# Designing a minibinder for a SnoaL-like domain

The target, a SnoaL-like domain-containing protein from Chloroflexota: MDDQSPEAIVRAFVDHVNGGNLAGIASLLSDDIVFIDASGNVHRRDKSFMAGYLAQFPEYRIHVHGILLSGNGVAIIGQTTGSHVSPQVEANETIVWAAEVRDGLIAEWRIYAESE

The 93-residue starting binder: MTLEEIRYKYEKLLVKVAKLVLDNDDDDDEGKSNWIKINVAQAIIEFMKAREYIEDEDKDDEEEEEIIEELEELIEILEKNYKILKKIKKKKQ

The predicted pose of the binder on its target:
Amino acid sequence: MDDQSPEAIVRAFVDHVNGGNLAGIASLLSDDIVFIDASGNVHRRDKSFMAGYLAQFPEYRIHVHGILLSGNGVAIIGQTTGSHVSPQVEANETIVWAAEVRDGLIAEWRIYAESE
Amino acid sequence: MTLEEIRYKYEKLLVKVAKLVLDNDDDDDEGKSNWIKINVAQAIIEFMKAREYIEDEDKDDEEEEEIIEELEELIEILEKNYKILKKIKKKKQ
Repeated sequence: MDDQSPEAIVRAFVDHVNGGNLAGIASLLSDDIVFIDASGNVHRRDKSFMAGYLAQFPEYRIHVHGILLSGNGVAIIGQTTGSHVSPQVEANETIVWAAEVRDGLIAEWRIYAESE
Repeated sequence: MTLEEIRYKYEKLLVKVAKLVLDNDDDDDEGKSNWIKINVAQAIIEFMKAREYIEDEDKDDEEEEEIIEELEELIEILEKNYKILKKIKKKKQ
């Protein structure tokens, strides 16, 4: 349980998001977590940020299409459903999530959205 | 280019390159695809890690110019890999 790679931690985080497991989400976040949304808004030290988003969008799902690794960093390539963005846009938009893992916890979660 | 303009250009480019990496996830590539994936992953993660430094409001002009130069180098890496990936994709079509 404690021998998780950065990839395993990020995949577990995505599974918790997709399953609506709010306690699981919080358990994988650093106290110093930085969330940065697709508009560039920065949310520091707010471990409840994702739970708040899921309260507004309970059908939000992250669909992983690929994962790239660099040291303690993980880049996820995929798409969303159930977000604040229209389904037509979601179906045609590639998202990159970049995560940094420190001491077995996610310390940064950044979203880069396709601009077209 | 301003720091904000370079950051925006970089963010648009990284998504485009990441998308092409998925399109070229073909084992027939004899490791070329894997090398490209490593370079692209590094560029994405280095950019993410640099964000707090980029947004430091106490930067002096020298620090800001250094960041601009580093981002320009990362942009060149991404553009090079983008061109390689597009060439590979056209060859497979």

The site lies mostly on the target's strands, where hydrophobic Leu68, Ile77, Val96 and Tyr112 sit near charged Glu100, Glu108 and Arg110. The binder covers it with two helices and the loop after them. All structures and outcomes here are computed, not measured.

Each variant is compared with the best design so far, called the parent sequence. Residues cited with numbers of 65 or above are the target's; the rest are the binder's unless stated otherwise.

## Variant 1

Will Val15→Thr/Val21→Ala let the binder engage the target more strongly? No, it is predicted to bind far less strongly, with no reliable placement. In the parent, both valines are on helix 1: Val15 rests against Tyr112, Ala113 and Glu114, while Val21 only grazes Leu68. Putting a hydroxyl into the better-packed position may be the greater cost, but the changes are not separated.

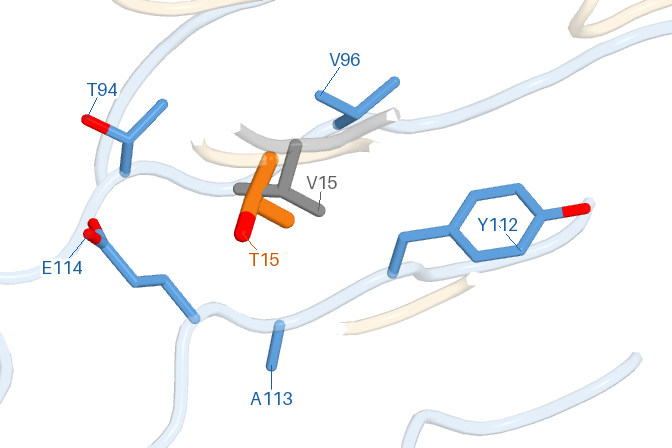
Val15→Thr beside target Val96, Tyr112, Ala113 and Glu114, with the old side chain gray, the new one orange and target residues blue. Here and below, any dashes link polar atoms that lie close in one sampled model; a bond that most other predictions lack is treated as absent in the text.

## Variant 2

Does Gln42→Glu improve affinity? No, predicted affinity is about steady. Either side chain only brushes Ser70 from helix 2, so the new charge has little to act on. A salt bridge appears elsewhere, between Glu55 and target Arg44, without evident benefit.

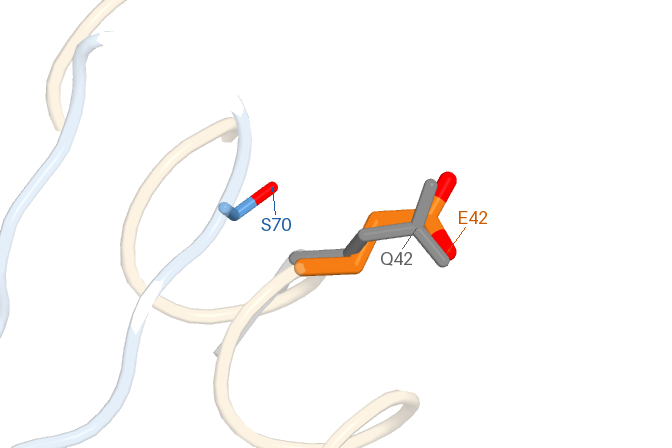
Gln42→Glu beside target Ser70.

## Variant 3

Could Val15→Ala/Ile45→Gln give the binder a tighter hold? No, the modelled hold is much looser, and the binder's position becomes uncertain. Alanine offers less surface to Tyr112, while polar glutamine replaces the helix 2 isoleucine covering Ser70, Gly73 and Val74. Weakening hydrophobic contact on both helices probably explains the loss.

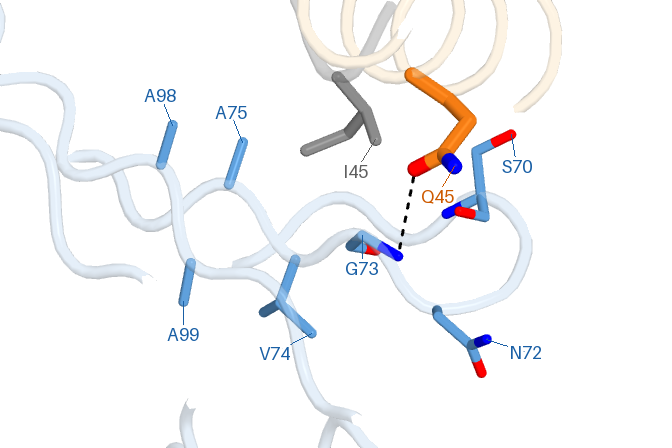
Ile45→Gln near target Ser70, Gly73, Val74 and Ala75.

## Variant 4

Is Leu22→Val at least as good as the parent sequence? Yes, it is predicted to surpass it, and the change is kept. Valine, on helix 1, touches His65 and Ile77 just as leucine does. Elsewhere, Val40 meets Leu68 and Lys12 hydrogen-bonds to the Glu114 backbone, while Lys19 loses its salt bridge to Glu114. The shorter side chain may let the helices settle more closely.

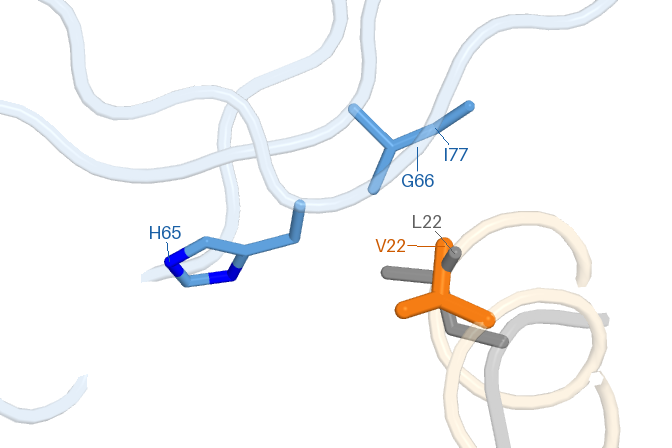
Leu22→Val beside target His65, Gly66 and Ile77.

## Variant 5

Would binding suffer with Val15→Leu/Ala41→Gly? No, computed binding improves, and both changes carry forward. Leu15 retains Val96, Tyr112 and Glu114 as neighbors and trades Thr94 for Ala113. On helix 2, Gly41 largely gives up alanine's contact with Leu68. Val21 now reaches Ile77 and Ile45 reaches Ala75, although Lys12's hydrogen bond disappears. Leucine may fill its space better, or glycine may allow a closer approach.

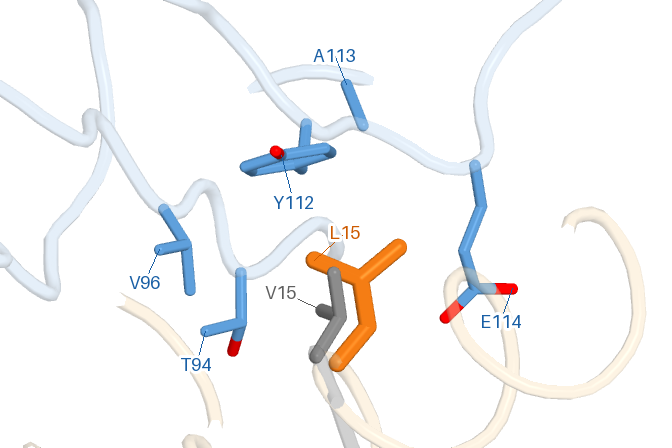
Val15→Leu among target Thr94, Val96, Tyr112, Ala113 and Glu114.

## Variant 6

Is binding lower or higher after Leu14→Phe/Ala18→Ser? It is predicted to be far lower. Both helix 1 positions keep their partners: Val96 and Tyr112 for residue 14, Ile77 for residue 18. However, the Glu11–Arg110 salt bridge, the Val21–Ile77 contact and the Lys49–Asn72 hydrogen bond all vanish. Such scattered losses suggest a shifted binder, perhaps displaced by the bulky ring.

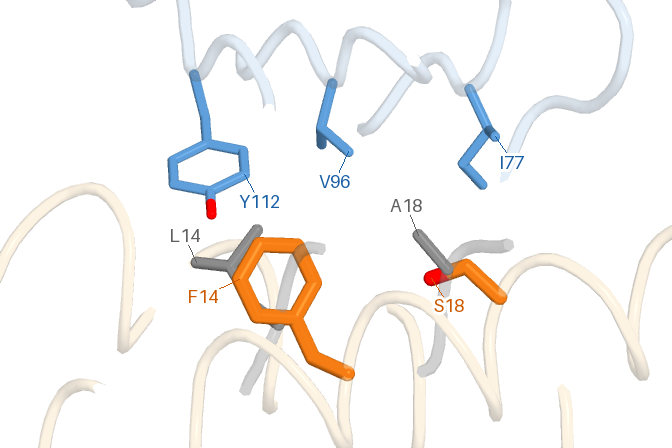
Leu14→Phe/Ala18→Ser beside target Ile77, Val96 and Tyr112.

## Variant 7

Will Phe47→His/Arg51→Val make the binder engage more strongly? No, less strongly, by prediction. His47, on helix 2, stays against Tyr112 and adds a hydrogen bond to it. In the loop, Val51 touches Arg110 but forfeits arginine's salt bridge to Glu108 and contact with target Ile36. Lys49 also loses Asn72 and Glu100, and Glu52 approaches the like-charged Glu108. Together these costs seem to outweigh the new bonds.

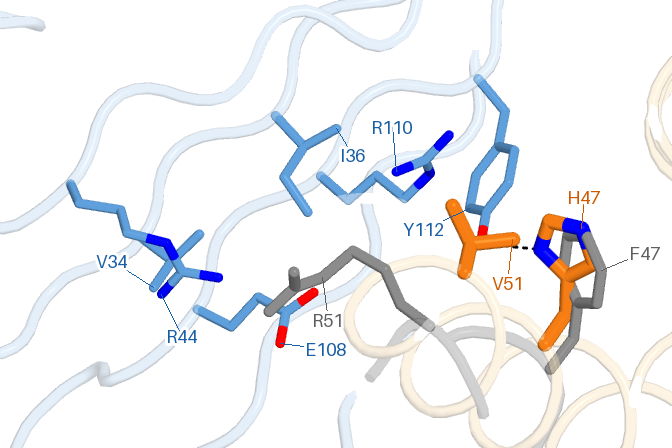
Phe47→His/Arg51→Val near target Ile36, Glu108, Arg110 and Tyr112.

## Variant 8

Can Glu11→Asp/Leu15→Ala improve affinity? No, predicted affinity drops sharply, and no dependable complex emerges. In the parent, Glu11 on helix 1 pairs with Arg110 and leans on Tyr112; aspartate has less reach. Alanine would leave much of Leu15's space by Val96 and Tyr112 empty, echoing the earlier variants with smaller or more polar residues there.

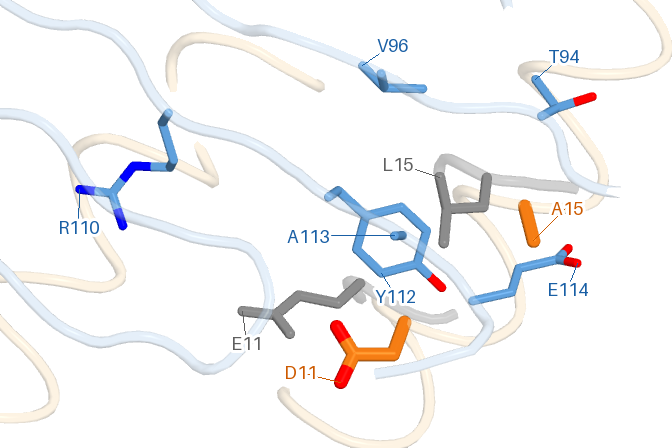
Glu11→Asp/Leu15→Ala near target Val96, Arg110, Tyr112 and Ala113.

## Variant 9

Could Leu14→Gly/Leu15→Tyr tighten the hold? No, a far looser hold is expected, with the binder's placement unresolved. The two leucines share Val96 and Tyr112. Glycine removes one side chain and tends to destabilize a helix, while tyrosine may be too large for the other's space. Either could be responsible.

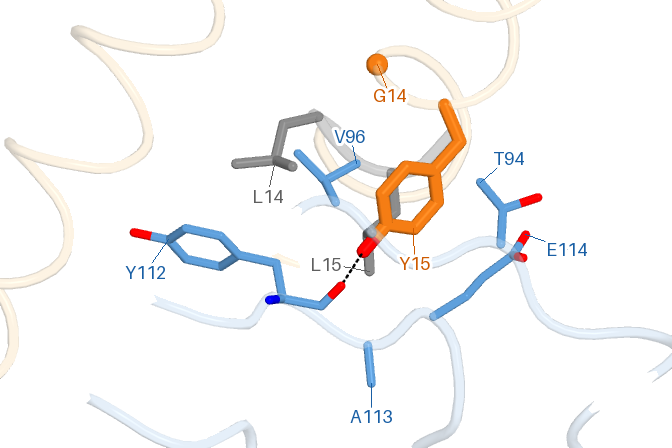
Leu14→Gly/Leu15→Tyr near target Thr94, Val96 and Tyr112.

## Variant 10

Does Val21→Tyr/Met48→Tyr at least match the parent sequence? No, its predicted binding falls far short. Tyr21 adds Leu68 to its Ile77 contact. On helix 2, Tyr48 hydrogen-bonds to Glu108 but abandons methionine's contacts with Ala98, Ala99 and Glu100, and neighboring Lys49 loses Asn72 and Glu100. A rigid ring probably cannot follow this surface as flexible methionine does, though Tyr21 may contribute.

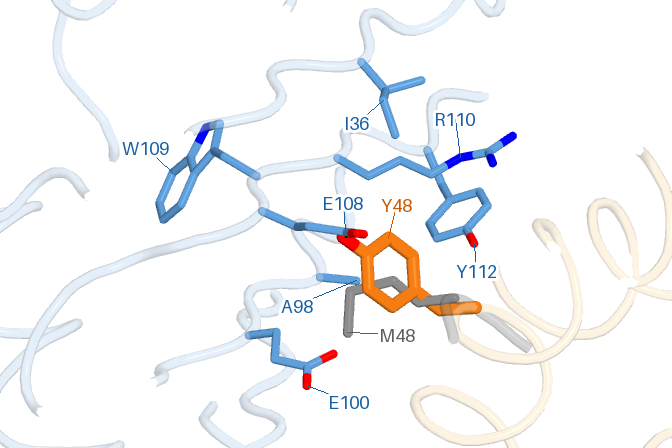
Met48→Tyr near target Ala98, Glu100, Glu108 and Arg110.

## Variant 11

With Ala18→Gly/Met48→His, would binding suffer? Yes, modelled binding weakens. Gly18 retains little of alanine's contact with Ile77. His48 keeps Ala98, Glu100 and Glu108, hydrogen-bonds to the last, and swaps Ala99 for Arg110, while Glu52 comes unfavorably close to Glu108. Again, a new hydrogen bond apparently fails to repay the loss of nonpolar contact.

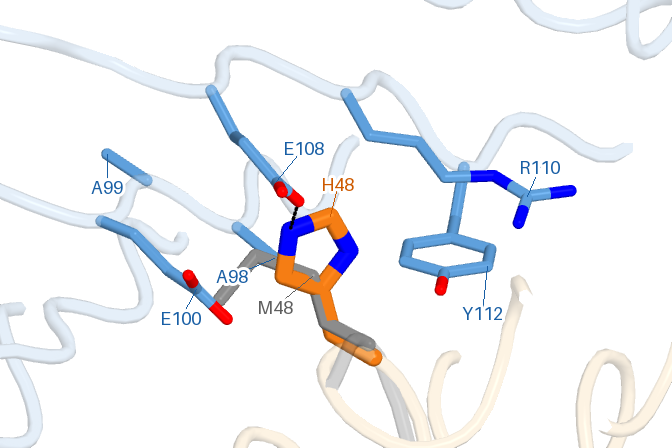
Met48→His near target Ala98, Ala99, Glu100, Glu108 and Arg110.

## Variant 12

Does Ala18→Trp/Ile45→Trp raise or lower binding? It lowers predicted binding greatly, leaving no trustworthy arrangement of the pair. Ala18 sits directly against Ile77, and Ile45 against Ser70, Gly73, Val74 and Ala75. Tryptophan at either spot could prop the helices away from the sheet.

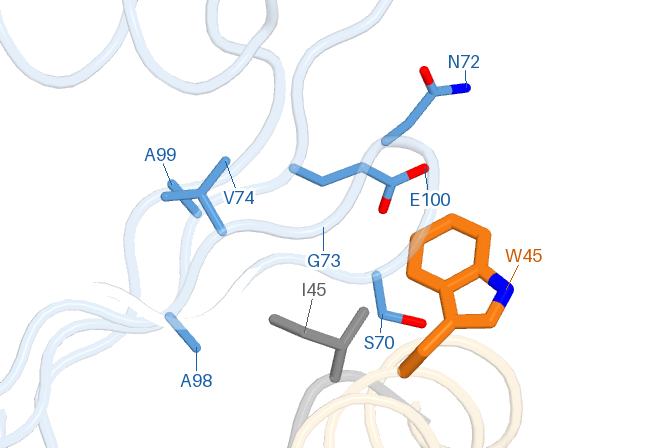
Ile45→Trp near target Ser70, Asn72, Gly73 and Val74.

## Variant 13

Will Glu11→Lys/Glu52→Asp strengthen engagement with the target? Yes, stronger binding is predicted, and this becomes the parent sequence. Lys11 gives up the Arg110 salt bridge, remains against Tyr112 and hydrogen-bonds to the Ala113 backbone. In the loop, where Glu52 has no lasting contact, Asp52 takes over the pairing with Arg110.

Tyr10 gains Tyr112, Lys12 gains Glu114 and Leu15 gains Ile95, while the Phe47–Tyr112, Ile45–Ala75 and Arg51–target Ile36 contacts fade. The changes may cooperate, with the loop satisfying Arg110 as helix 1 makes new contacts.

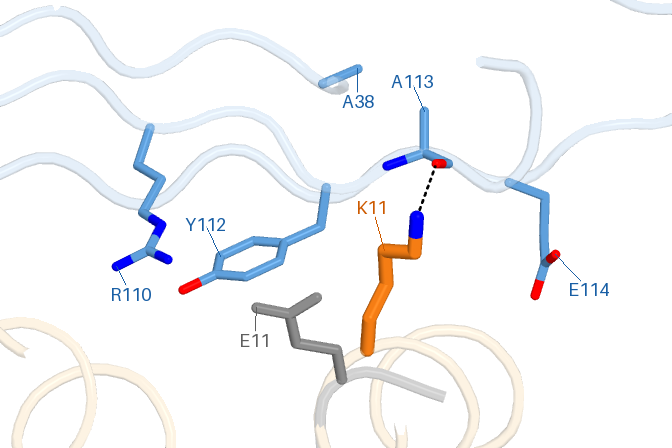
Glu11→Lys near target Arg110, Tyr112, Ala113 and Glu114.

## Variant 14

Is affinity improved by Val22→Leu/Met48→Lys? No, computed affinity falls steeply, and the binding mode is unclear. Leu22 undoes an earlier gain beside His65 and Ile77, but the starting design tolerates it, so Lys48 is the stronger suspect. Despite the nearby glutamates, a charged tip may be poorly suited to methionine's place over Ala98 and Ala99.

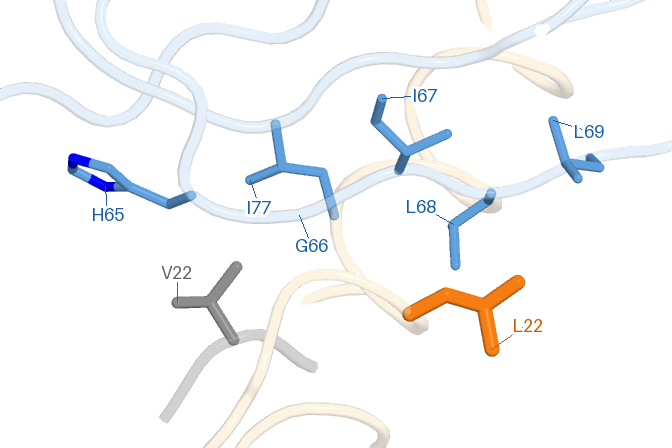
Val22→Leu, overlaid on the parent's pose, near target His65, Leu68 and Ile77.

## Variant 15

Could Ala18→Ser alone give a tighter hold? No, the predicted hold stays similar, and the parent is retained. Serine is small enough to preserve the Ile77 contact. This points to Phe14 as the main problem in variant 6, although the parent has since changed.

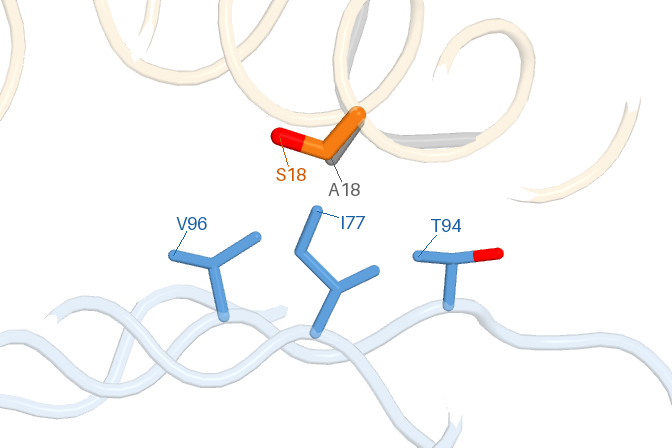
Ala18→Ser near target Ile77, Thr94 and Val96.

## Variant 16

Is Val21→Ile/Arg51→Val as good as the parent sequence? Yes, it roughly matches it in predicted binding, without replacing it. Ile21 maintains the Ile77 contact. Val51, which only skims Arg110, loses arginine's salt bridges to Glu100 and Glu108 but also its repulsion from Arg102. Glu55 pairs with Arg110, Asp52 nears both target glutamates, and Tyr53 leaves target Val34 and Ile36. The gains and losses may cancel.

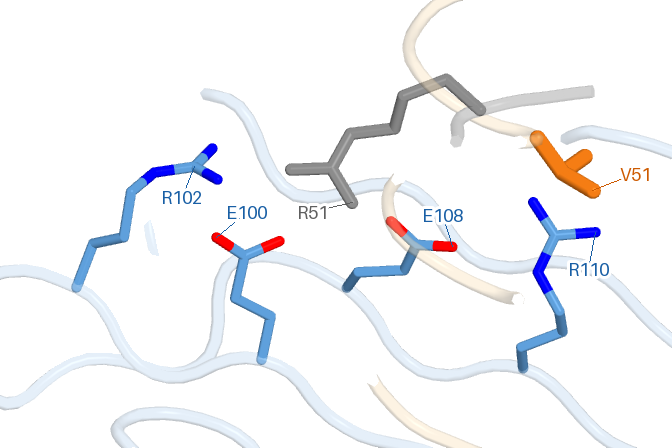
Arg51→Val near target Glu100, Arg102, Glu108 and Arg110.

## Variant 17

Would binding suffer if Gln42→Glu were made in this parent? No, it is expected to hold steady, and the parent stands. As in variant 2, both side chains scarcely reach Ser70, suggesting a peripheral position.

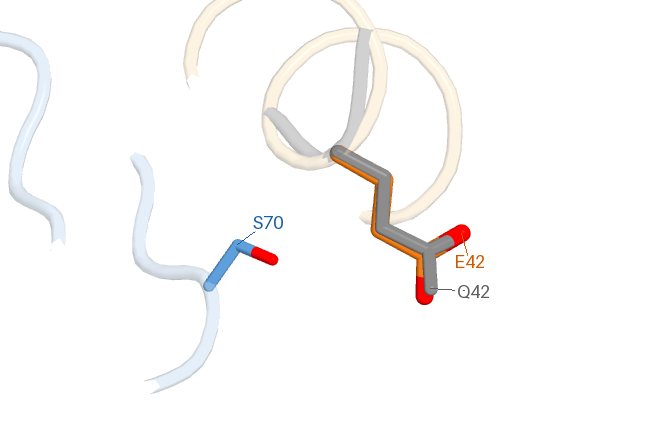
Gln42→Glu next to target Ser70.

## Variant 18

Is binding lower or higher after Phe47→His alone? Neither; it is predicted to be essentially the same, so the change is not kept. Histidine turns a glancing contact with Tyr112 into a closer, hydrogen-bonded one, but Tyr10 and Lys11 lose their contacts with that ring. The binder seems merely to exchange one way of holding Tyr112 for another.

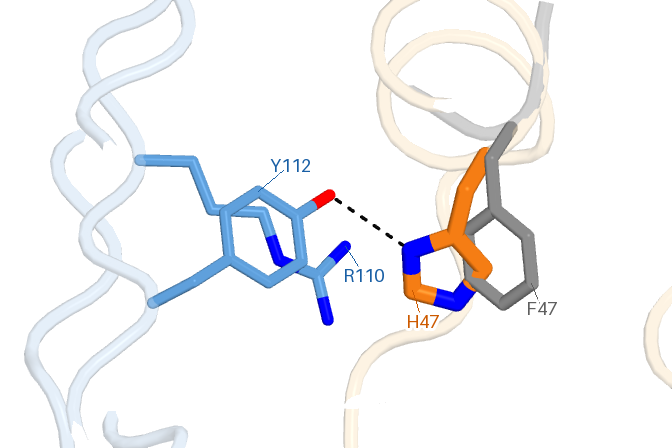
Phe47→His beside target Arg110 and Tyr112.

## The best design and what the target wants

The best design is variant 13, which carries Glu11→Lys/Val15→Leu/Leu22→Val/Ala41→Gly/Glu52→Asp. It is predicted to bind far better than the starting binder, with a confidently modelled interface.

Its sequence: MTLEEIRYKYKKLLLKVAKLVVDNDDDDDEGKSNWIKINVGQAIIEFMKARDYIEDEDKDDEEEEEIIEELEELIEILEKNYKILKKIKKKKQ

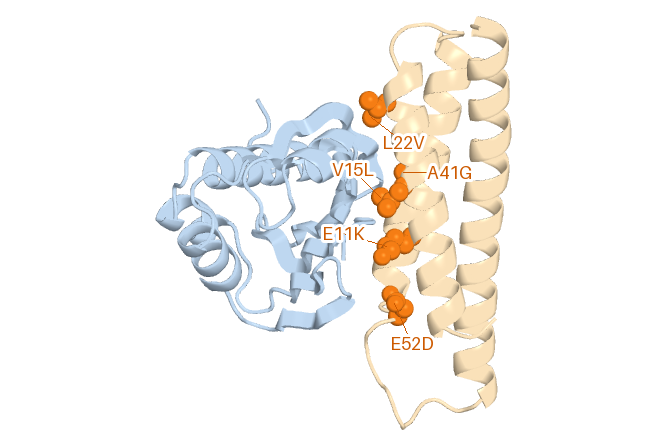
The final complex, with the target pale blue, the binder pale orange and side chains that differ from the start as orange spheres.

The predictions favor medium-sized aliphatic side chains at the core. On helix 1, these are Leu14 and Leu15 against Val96 and Tyr112, and Val21 and Val22 by Ile77, with a small alanine or serine at 18. On helix 2, they are Ile45 over Ser70, Gly73 and Val74, and flexible Met48 over Ala98 and Ala99, with glycine accepted at 41.

Around this core, the predictions favor Lys11 reaching the Ala113 backbone together with Asp52 pairing with Arg110. Positions 42 and 47 tolerate the replacements tried, while position 51 appears to depend on context.

They disfavor large rings in the core, shrinking residue 14 or 15, and polar replacements at 15, 45 or 48, even where a hydrogen bond is gained. Most of this evidence comes from paired changes, so the overall pattern is firmer than the verdict on any one residue.